# Reshaping a nanobody against a DUF427 domain-containing protein

The target is a DUF427 domain-containing protein.

Target sequence: MTQTGEKLTIRDARTGRTIAEARADQYQKVEGNWYIDPAAVEQRVLKTTAHEYRCPYKGRCFYVDFEDGGDRTERVAWIYDDPKPGWEHIKGQYGFYAGETAAKFGKTREDARP

Starting nanobody, numbered sequentially along the chain: QVQLVESGGGLVQPGGSLRLSCAASGFTLRRYYMGWFRQDPGKEREFVAALFRFSRGTAYADSVKGRFTISRDNAKNTLYLQMNNPKPEDTAVYYCARITITGSLSSVSSVDYWGQGTQVTVSS

Predicted structure:
């Protein structure tokens, strides 16, 4: 599991393809999940969908799928484009499950610490 | 030992301006989310503004948007709150805060270190 301050690499769990590669100043951990700047995310393999989730605290997010050629993994990420007050720090970042939660849902994985 | 020391409070006329400073020691300010909260006597502290780590952004309470600006000087390890066009409702003790980001930026429960506060009084 990546510790804050380290390089964070997120991969599609099914294909092993890189989704994100973030320096310490390009990501943060909020309520146990990673939030990564778009500049550190391989946006060409990600498709923001119309499927939304409305968090009572953070507001509305949209789920994001991995798509690369014929390979597709649903809901690898999410994005809050207009979060509620108090949650401005995650606006526009891509949310990913972290650690044990990521392993449980099987959508993404992060690289092991060296 | 982490310390936050506010200064620059005082009496200001409505429509004037005042700049608050918060000198930080024991940590590098730019690596943390920082904020200003304020408190009227007998009330809970309320969120005013936050400055994101590494200058990634800011957030403001609706009541101060467009009037107050949060900033920092990395060389001086000092946080600022520029208060333009203050109103009598802005009268309060203002606190510098270091904010953890495990949850909401605006909750007092997110603050791990507070300054001692500086009084701002906006004359009516």
């Amino acid at each position: 599991m990546t510790q804050t301050g380290e390089k964070l690499t997120i991969r599609d769990a099914r294909t092993g393809r890189t989704i994100a590669e973030a320096r310490a100043d390009q990501y943060q951990k909020v309520e146990g999940n990673w939030y990564i700047d778009p500049a550190a995310v391989e946006q060409r393999v990600l498709k923001t969908t119309a499927h939304e989730y409305r968090c009572p605290y953070k507001g509305r997010c949209f789920y994001v799928d991995f798509e690369d050629g014929g390979d597709r993994t649903e809901r690898v990420a999410w994005i809050y484009d207009d979060p509620k007050p108090g949650w401005e720090h995650i606006k526009g970042q891509y949310g990913f499950y972290a650690g044990e939660t990521a392993a449980k849902f099987g959508k993404t994985r992060e690289d092991a610490r060296p | 030992q982490v310390q936050l020391v506010e200064s620059g409070g005082g009496l200001v006329q409505p429509g004037g301006s005042l700049r608050l400073s918060c000198a930080a020691s024991g940590f590098t300010l730019r690596r943390y989310y920082m904020g200003w909260f304020r408190q009227d006597p007998g009330k809970e502290r309320e969120f005013v503004a936050a400055l994101f780590r590494f200058s990634r952004g800011t957030a403001y309470a609706d009541s101060v948007k467009g009037r107050f600006t949060i900033s920092r000087d990395n060389a001086k390890n000092t946080l600022y709150l520029q208060m333009n066009n203050p109103k009598p409702e802005d009268t309060a003790v203002y606190y510098c805060a270091r904010i953890t980001i495990t949850g909401s930026l605006s909750s007092v429960s997110s603050v791990d270190y507070w300054g001692q506060g500086t009084q701002v009084t906006v004359s009516s």

All structures and outcomes here come from structure prediction and may not match real binding.

## Design 1: threonine in place of Ala59, isoleucine in place of Leu105

Problem: In the starting nanobody, our first reference, Ala59 in CDR2 rests against the target's Glu88. Leu105 in CDR3 touches the target's His89 and forms a backbone hydrogen bond with Gly86. Would you expect threonine and isoleucine here to loosen the binder's hold?

Solution: No, the predicted hold is about the same, so the reference stays. Both new residues keep the old contacts, and Ile105 also leans on Gly86. The swaps are probably too conservative to matter much.

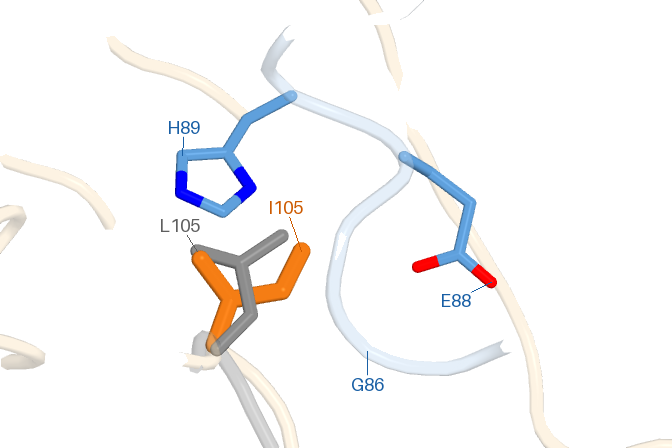
Isoleucine in place of Leu105 near the target's Gly86, Glu88 and His89, with the old side chain gray, the new one orange and target residues blue. These views use one predicted model apiece and draw its polar contacts as dashes; some don't hold up in repeat predictions, and the text doesn't count them.

## Design 2: proline in place of Ile101

Problem: The binder's Ile101, in CDR3, lies against the target's Gln28. What is the predicted consequence of proline here?

Solution: Improvement. This design becomes the reference. Pro101 nestles against the target's His89 instead. Proline's ring restricts the backbone, which may hold CDR3 in a shape that suits the target.

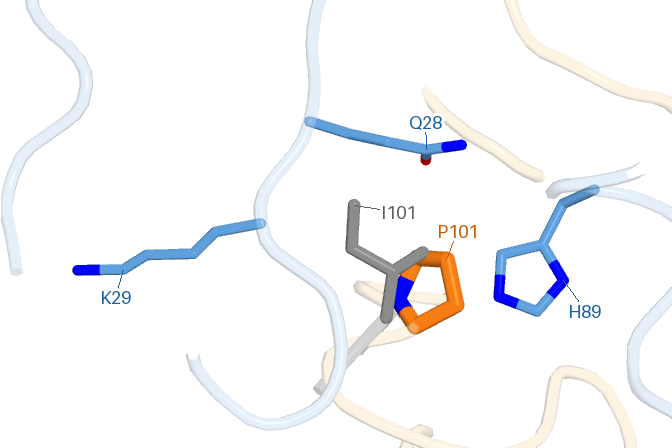
Proline in place of Ile101, with the target's Gln28, Lys29 and His89.

## Design 3: glutamine in place of Thr102, arginine in place of Ser106

Problem: In CDR3, Thr102 shares a backbone hydrogen bond with the target's Glu31, while Ser106 only grazes the target's Gly86. What is the net effect of glutamine at 102 and arginine at 106?

Solution: A net gain in predicted binding, and both changes enter the reference. Gln102 keeps the backbone bond. Arg106 lies along the target's Pro85 and Gly86 and forms a salt bridge with Glu88. Nearby, the binder's Pro101 trades its packing against His89 for a backbone hydrogen bond to it, and Ser104 trades a hydrogen bond to Gly86 for packing. The new charge pair is a plausible cause, though neither change is tested alone.

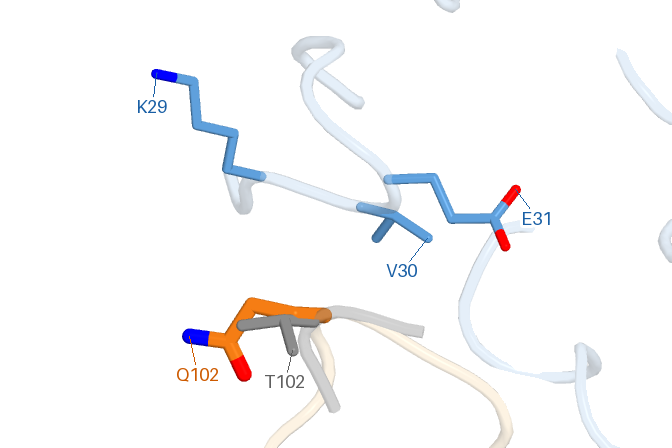
Glutamine in place of Thr102, with the target's Lys29, Val30 and Glu31.

## Design 4: asparagine in place of Arg53

Problem: Arg53 in CDR2 hydrogen-bonds to the target's backbone at Ala24 and Tyr27. Is the asparagine variant predicted to outperform the reference?

Solution: No, it underperforms in the model and is dropped. Asn53 makes no lasting contact with the target. Asparagine can donate hydrogen bonds, but it is probably too short to reach that backbone.

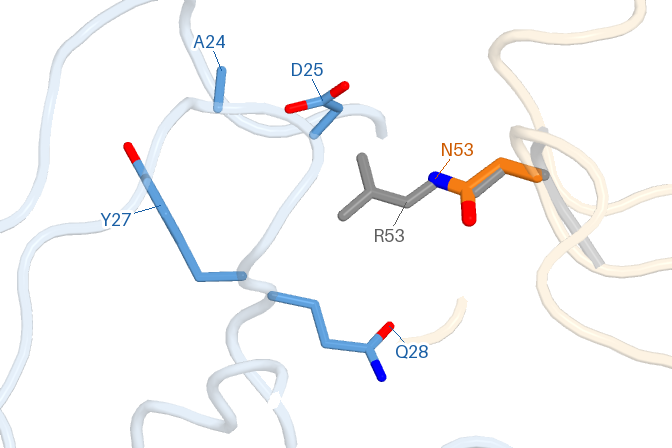
Asparagine in place of Arg53, with the target's Ala24, Asp25, Tyr27 and Gln28.

## Design 5: proline in place of Tyr33

Problem: Tyr33 in CDR1 hydrogen-bonds to the target's Gln28 and presses against His89. Would you expect proline to loosen the hold?

Solution: Yes, the predicted hold loosens sharply, and Tyr33 stays. Pro33 has no steady target contact, and the binder's Gly103 loses its backbone hydrogen bond to His89. Tyrosine's ring and hydroxyl seem to bridge two parts of the target, which proline cannot do. Proline may also distort the local backbone.

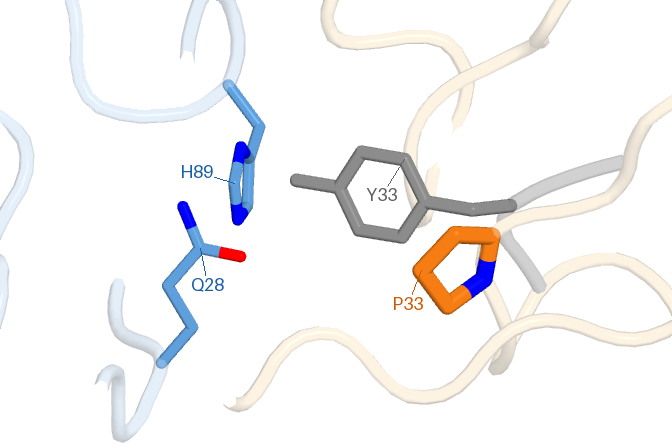
Proline in place of Tyr33, with the target's Gln28 and His89.

## Design 6: aspartate in place of Arg56, isoleucine in place of Leu105

Problem: Arg56 in CDR2 forms salt bridges with the target's Asp25 and Asp37 and a hydrogen bond to Asp25's backbone. The binder's Leu105 still contacts Gly86 and His89. What is the predicted consequence of aspartate at 56 with isoleucine at 105?

Solution: None. The reference stands. Asp56 loses steady contact with the target, while Ile105 keeps leucine's contacts and adds packing against Gly86. Perhaps the salt bridges are worth little, as is common for pairs exposed to water, or the two changes offset each other.

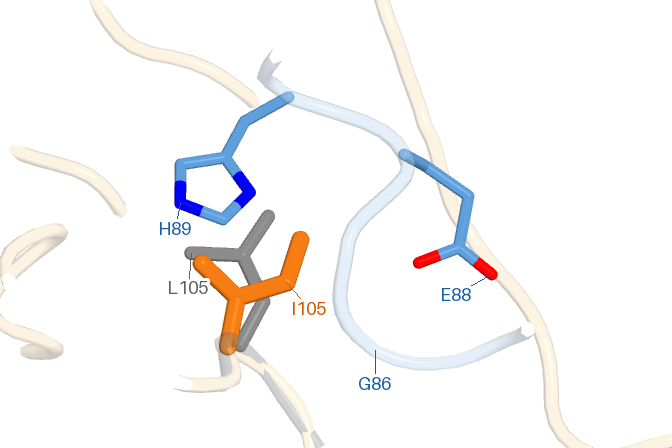
Isoleucine in place of Leu105, with the target's Gly86, Glu88 and His89.

## Design 7: serine in place of Gln102, isoleucine in place of Leu105

Problem: The binder's Gln102 and Leu105 form backbone hydrogen bonds with the target's Glu31 and Gly86 respectively, and Leu105 also touches His89. What is the net effect of serine at 102 and isoleucine at 105?

Solution: A net gain in predicted binding, making this the new reference. Both backbone bonds survive, Ile105 adds packing against Gly86, and the binder's Arg53 settles against the target's Asp25. Ile105 brought no gain in two earlier pairings, so serine or the combination may be responsible, but the contacts do not settle it.

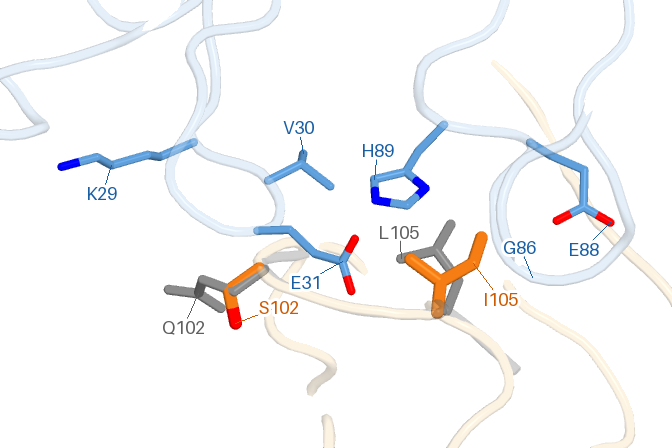
Serine in place of Gln102 and isoleucine in place of Leu105, with the target's Glu31, Gly86 and His89 among the residues drawn.

## Design 8: asparagine in place of Arg56

Problem: The binder's Arg56 hydrogen-bonds to the target's backbone at Asp25 and pairs with Asp37. Is asparagine here predicted to outperform the reference?

Solution: No, predicted performance is on par, and Arg56 is kept. Asn56 has no stable contact, and the binder's Arg53 stops resting on Asp25. Because this change comes alone, it is better evidence that Arg56's interactions contribute little.

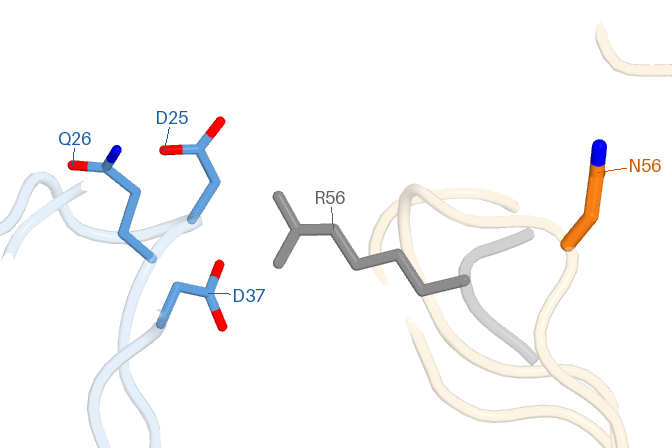
Asparagine in place of Arg56, with the target's Asp25, Gln26 and Asp37.

## Design 9: tryptophan in place of Arg53

Problem: The binder's Arg53 now lies against the target's Asp25 and hydrogen-bonds to Tyr27's backbone. Would you expect tryptophan to loosen the hold?

Solution: Yes, the predicted hold loosens, so the change is discarded. Trp53 still touches Asp25 but lacks the hydrogen bond. Bulk apparently cannot substitute for a long, flexible donor.

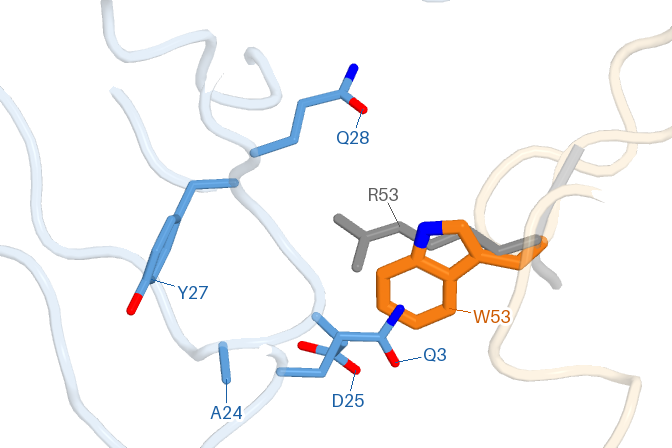
Tryptophan in place of Arg53, with target residues including Ala24, Asp25 and Tyr27.

## Design 10: lysine in place of Arg56, isoleucine in place of Pro101

Problem: The binder's Arg56 engages the target's Asp25 and Asp37. In this reference, Pro101 touches the target's Gln28 and hydrogen-bonds through its backbone to His89. What is the predicted consequence of lysine at 56 with isoleucine at 101?

Solution: Decline. Neither change is kept. Lys56 reproduces arginine's contacts, and Ile101 keeps proline's while adding packing against His89. The binder's Arg53 exchanges its Asp25 contact for a hydrogen bond to Ala24's backbone. The contacts show no obvious cause, but design 2 points to the loss of proline's rigidity.

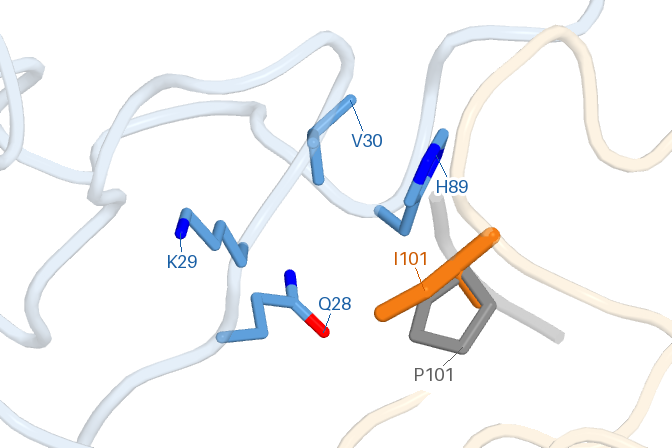
Isoleucine in place of Pro101, with the target's Gln28, Lys29, Val30 and His89.

## Design 11: threonine in place of Ser102, threonine in place of Arg106

Problem: The binder's Ser102 bonds backbone to backbone with the target's Glu31. Arg106 covers the target's Pro85 and Gly86 and pairs with Glu88. What is the net effect of threonine at both positions?

Solution: A large net loss in predicted binding, so the reference holds. Thr102 keeps the backbone bond, but Thr106 reaches only Gly86. Elsewhere in the binder, Ser104 slips off Gly86 and Arg53 gains a bond to Ala24's backbone. Losing the salt bridge is a likely cause and would fit design 3, though position 102 again changes too.

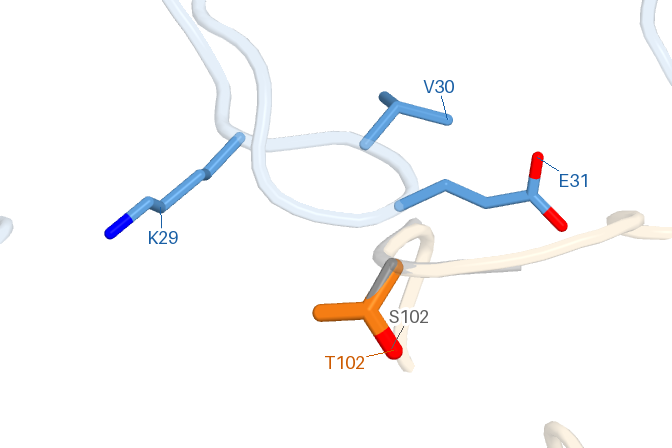
Threonine in place of Ser102, with the target's Lys29, Val30 and Glu31.

## Design 12: phenylalanine in place of Gly103

Problem: Gly103 in CDR3 makes a backbone hydrogen bond to the target's His89. Is phenylalanine here predicted to outperform the reference?

Solution: No, it is predicted to underperform, and glycine stays. Phe103 keeps the bond and adds contact with the target's Glu31. A greasy ring is a poor partner for a carboxylate, however, and the loop may need glycine's backbone freedom.

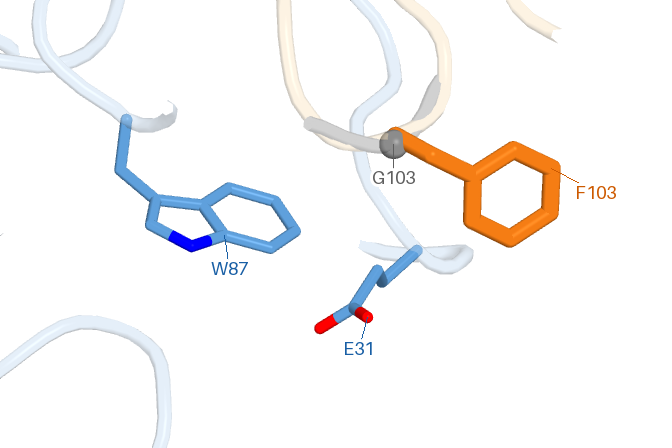
Phenylalanine in place of Gly103, with the target's Glu31 and Trp87.

## Design 13: tyrosine in place of Pro101, aspartate in place of Ser102

Problem: The binder's Pro101 contacts the target's Gln28 and His89, and Ser102 bonds to Glu31's backbone. Would you expect tyrosine at 101 and aspartate at 102 to loosen the hold?

Solution: Yes, the modelled hold loosens, and both are dropped. The two positions keep their contacts, though the binder's Arg53 leaves Asp25. Tyrosine may let the loop relax, or aspartate may repel Glu31; this design cannot separate the two.

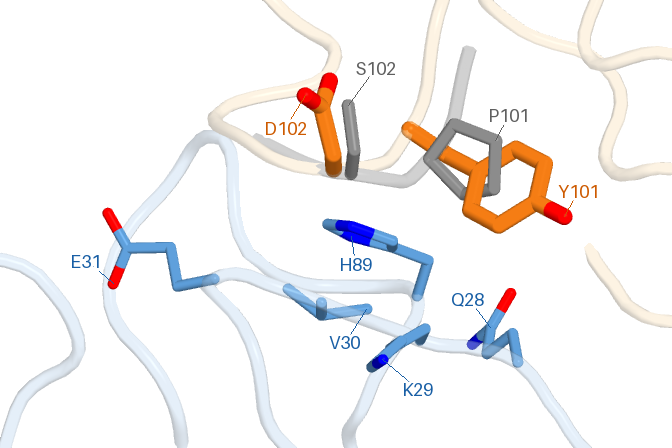
Tyrosine in place of Pro101 and aspartate in place of Ser102, with target residues including Gln28, Glu31 and His89.

## Design 14: glycine in place of Ser102, glutamine in place of Ser104

Problem: In CDR3, Ser102 bonds to the target's backbone at Glu31, and Ser104 sits against the target's Gly86 and Trp87. What is the predicted consequence of glycine at 102 with glutamine at 104?

Solution: Decline. Both serines stay. The new residues keep the same contacts, and only the binder's Arg53 loses one, its packing against Asp25. That explains little. Glycine may make the loop too flexible, or glutamine may crowd it.

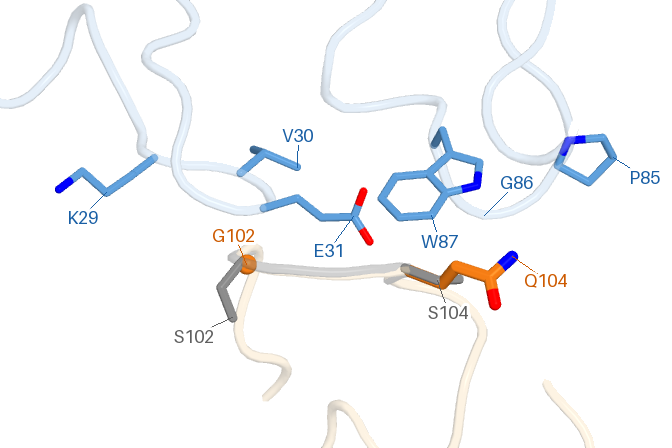
Glycine in place of Ser102 and glutamine in place of Ser104, with target residues including Glu31, Gly86 and Trp87.

## Design 15: leucine in place of Arg53, arginine in place of Pro101

Problem: The binder's Arg53 engages the target's Asp25 and Tyr27, while Pro101 engages Gln28 and His89. What is the net effect of leucine at 53 and arginine at 101?

Solution: A large net loss in predicted binding, leaving the reference in place. Leu53 has no steady contact, and Arg101 merely brushes the target's Gln28, Lys29 and Val30, without the bond to His89. Weakening two loops at once probably explains the size of the drop.

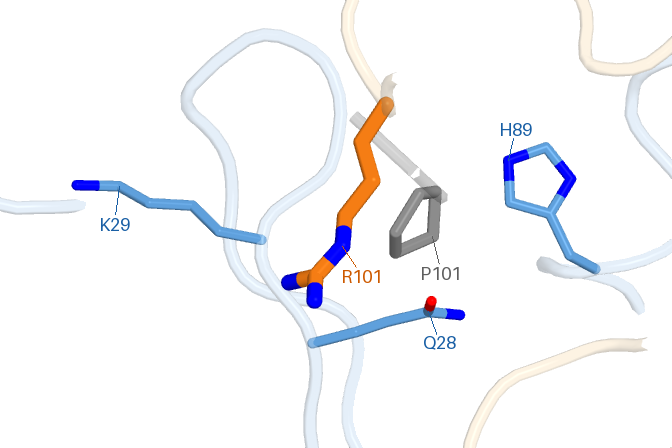
Arginine in place of Pro101, with the target's Gln28, Lys29 and His89.

## Design 16: proline in place of Arg53

Problem: The binder's Arg53 touches the target's Asp25 and bonds to Tyr27's backbone. Is proline here predicted to outperform the reference?

Solution: No, it underperforms in the model and is set aside. Pro53 makes no consistent contact. Like asparagine, tryptophan and leucine, it misses the hydrogen bond to Tyr27, which suggests that this bond matters.

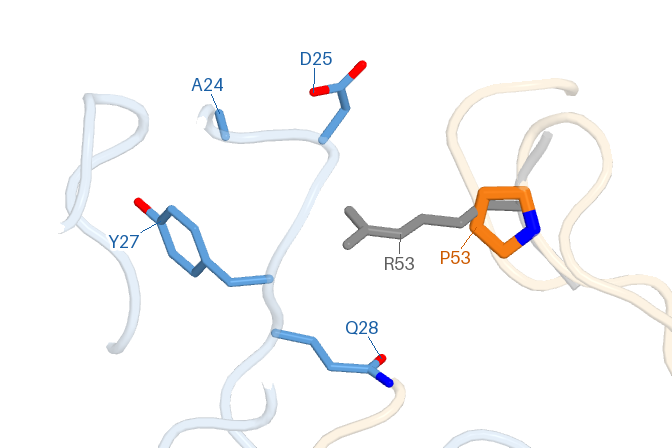
Proline in place of Arg53, with the target's Ala24, Asp25, Tyr27 and Gln28.

## Design 17: asparagine in place of Tyr33, tyrosine in place of Ile105

Problem: The binder's Tyr33 and Ile105 both lean on the target's His89. Tyr33 also hydrogen-bonds to Gln28, and Ile105 to Gly86's backbone. Would you expect asparagine at 33 and tyrosine at 105 to loosen the hold?

Solution: Yes, the predicted hold loosens greatly, and neither is kept. The binder has no reliable placement on the target, so no new contacts can be assigned. Losing Tyr33 would fit design 5, but a bulky Tyr105 could also contribute.

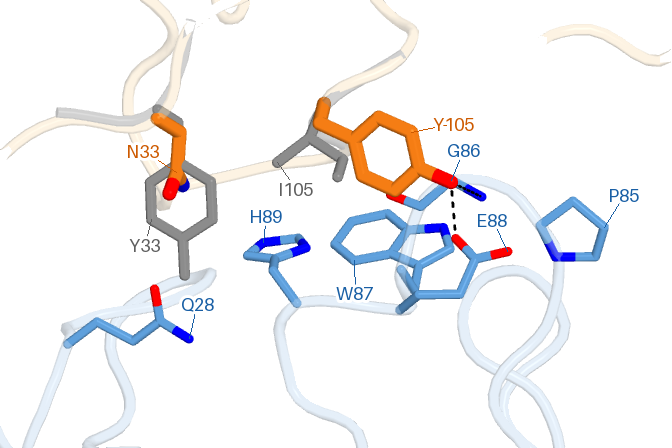
Asparagine in place of Tyr33 and tyrosine in place of Ile105, with target residues including Gln28, Gly86 and His89.

## The overall best design

Design 7 is the best overall, with a confidently modelled interface and far better predicted binding than the start. All its changes lie in CDR3: proline in place of Ile101, serine in place of Thr102, isoleucine in place of Leu105 and arginine in place of Ser106.

Final sequence: QVQLVESGGGLVQPGGSLRLSCAASGFTLRRYYMGWFRQDPGKEREFVAALFRFSRGTAYADSVKGRFTISRDNAKNTLYLQMNNPKPEDTAVYYCARITPSGSIRSVSSVDYWGQGTQVTVSS

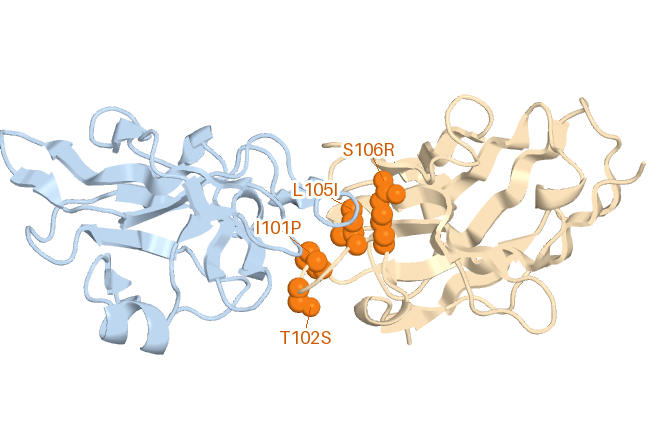
The final complex, with the target pale blue, the binder pale orange and the side chains that differ from the start as orange spheres.

## What this target wants from a binder

The predictions favor tyrosine at binder position 33, spanning the target's Gln28 and His89, and arginine at 53, reaching the target's backbone at Tyr27. The binder's Phe52, against Glu88 and His89, and Phe54, against Asp25, also line the interface but are never varied.

In CDR3, they favor a rigid proline at 101, followed by the small residues Ser102, Gly103 and Ser104. This loop binds largely through its backbone, to the target's Glu31, Gly86 and His89, so its shape probably matters most. Leucine or isoleucine suits 105, and a long, positive arginine at 106 complements the target's Glu88. The support for 102, 104, 105 and 106 comes only from paired changes.

Binder position 56 appears tolerant despite its salt bridge, and 59 seems to accept alanine or threonine. The predictions argue against replacing Tyr33, Arg53 or Pro101, shortening Arg106, or putting a bulky ring at 103, even when a change adds a contact.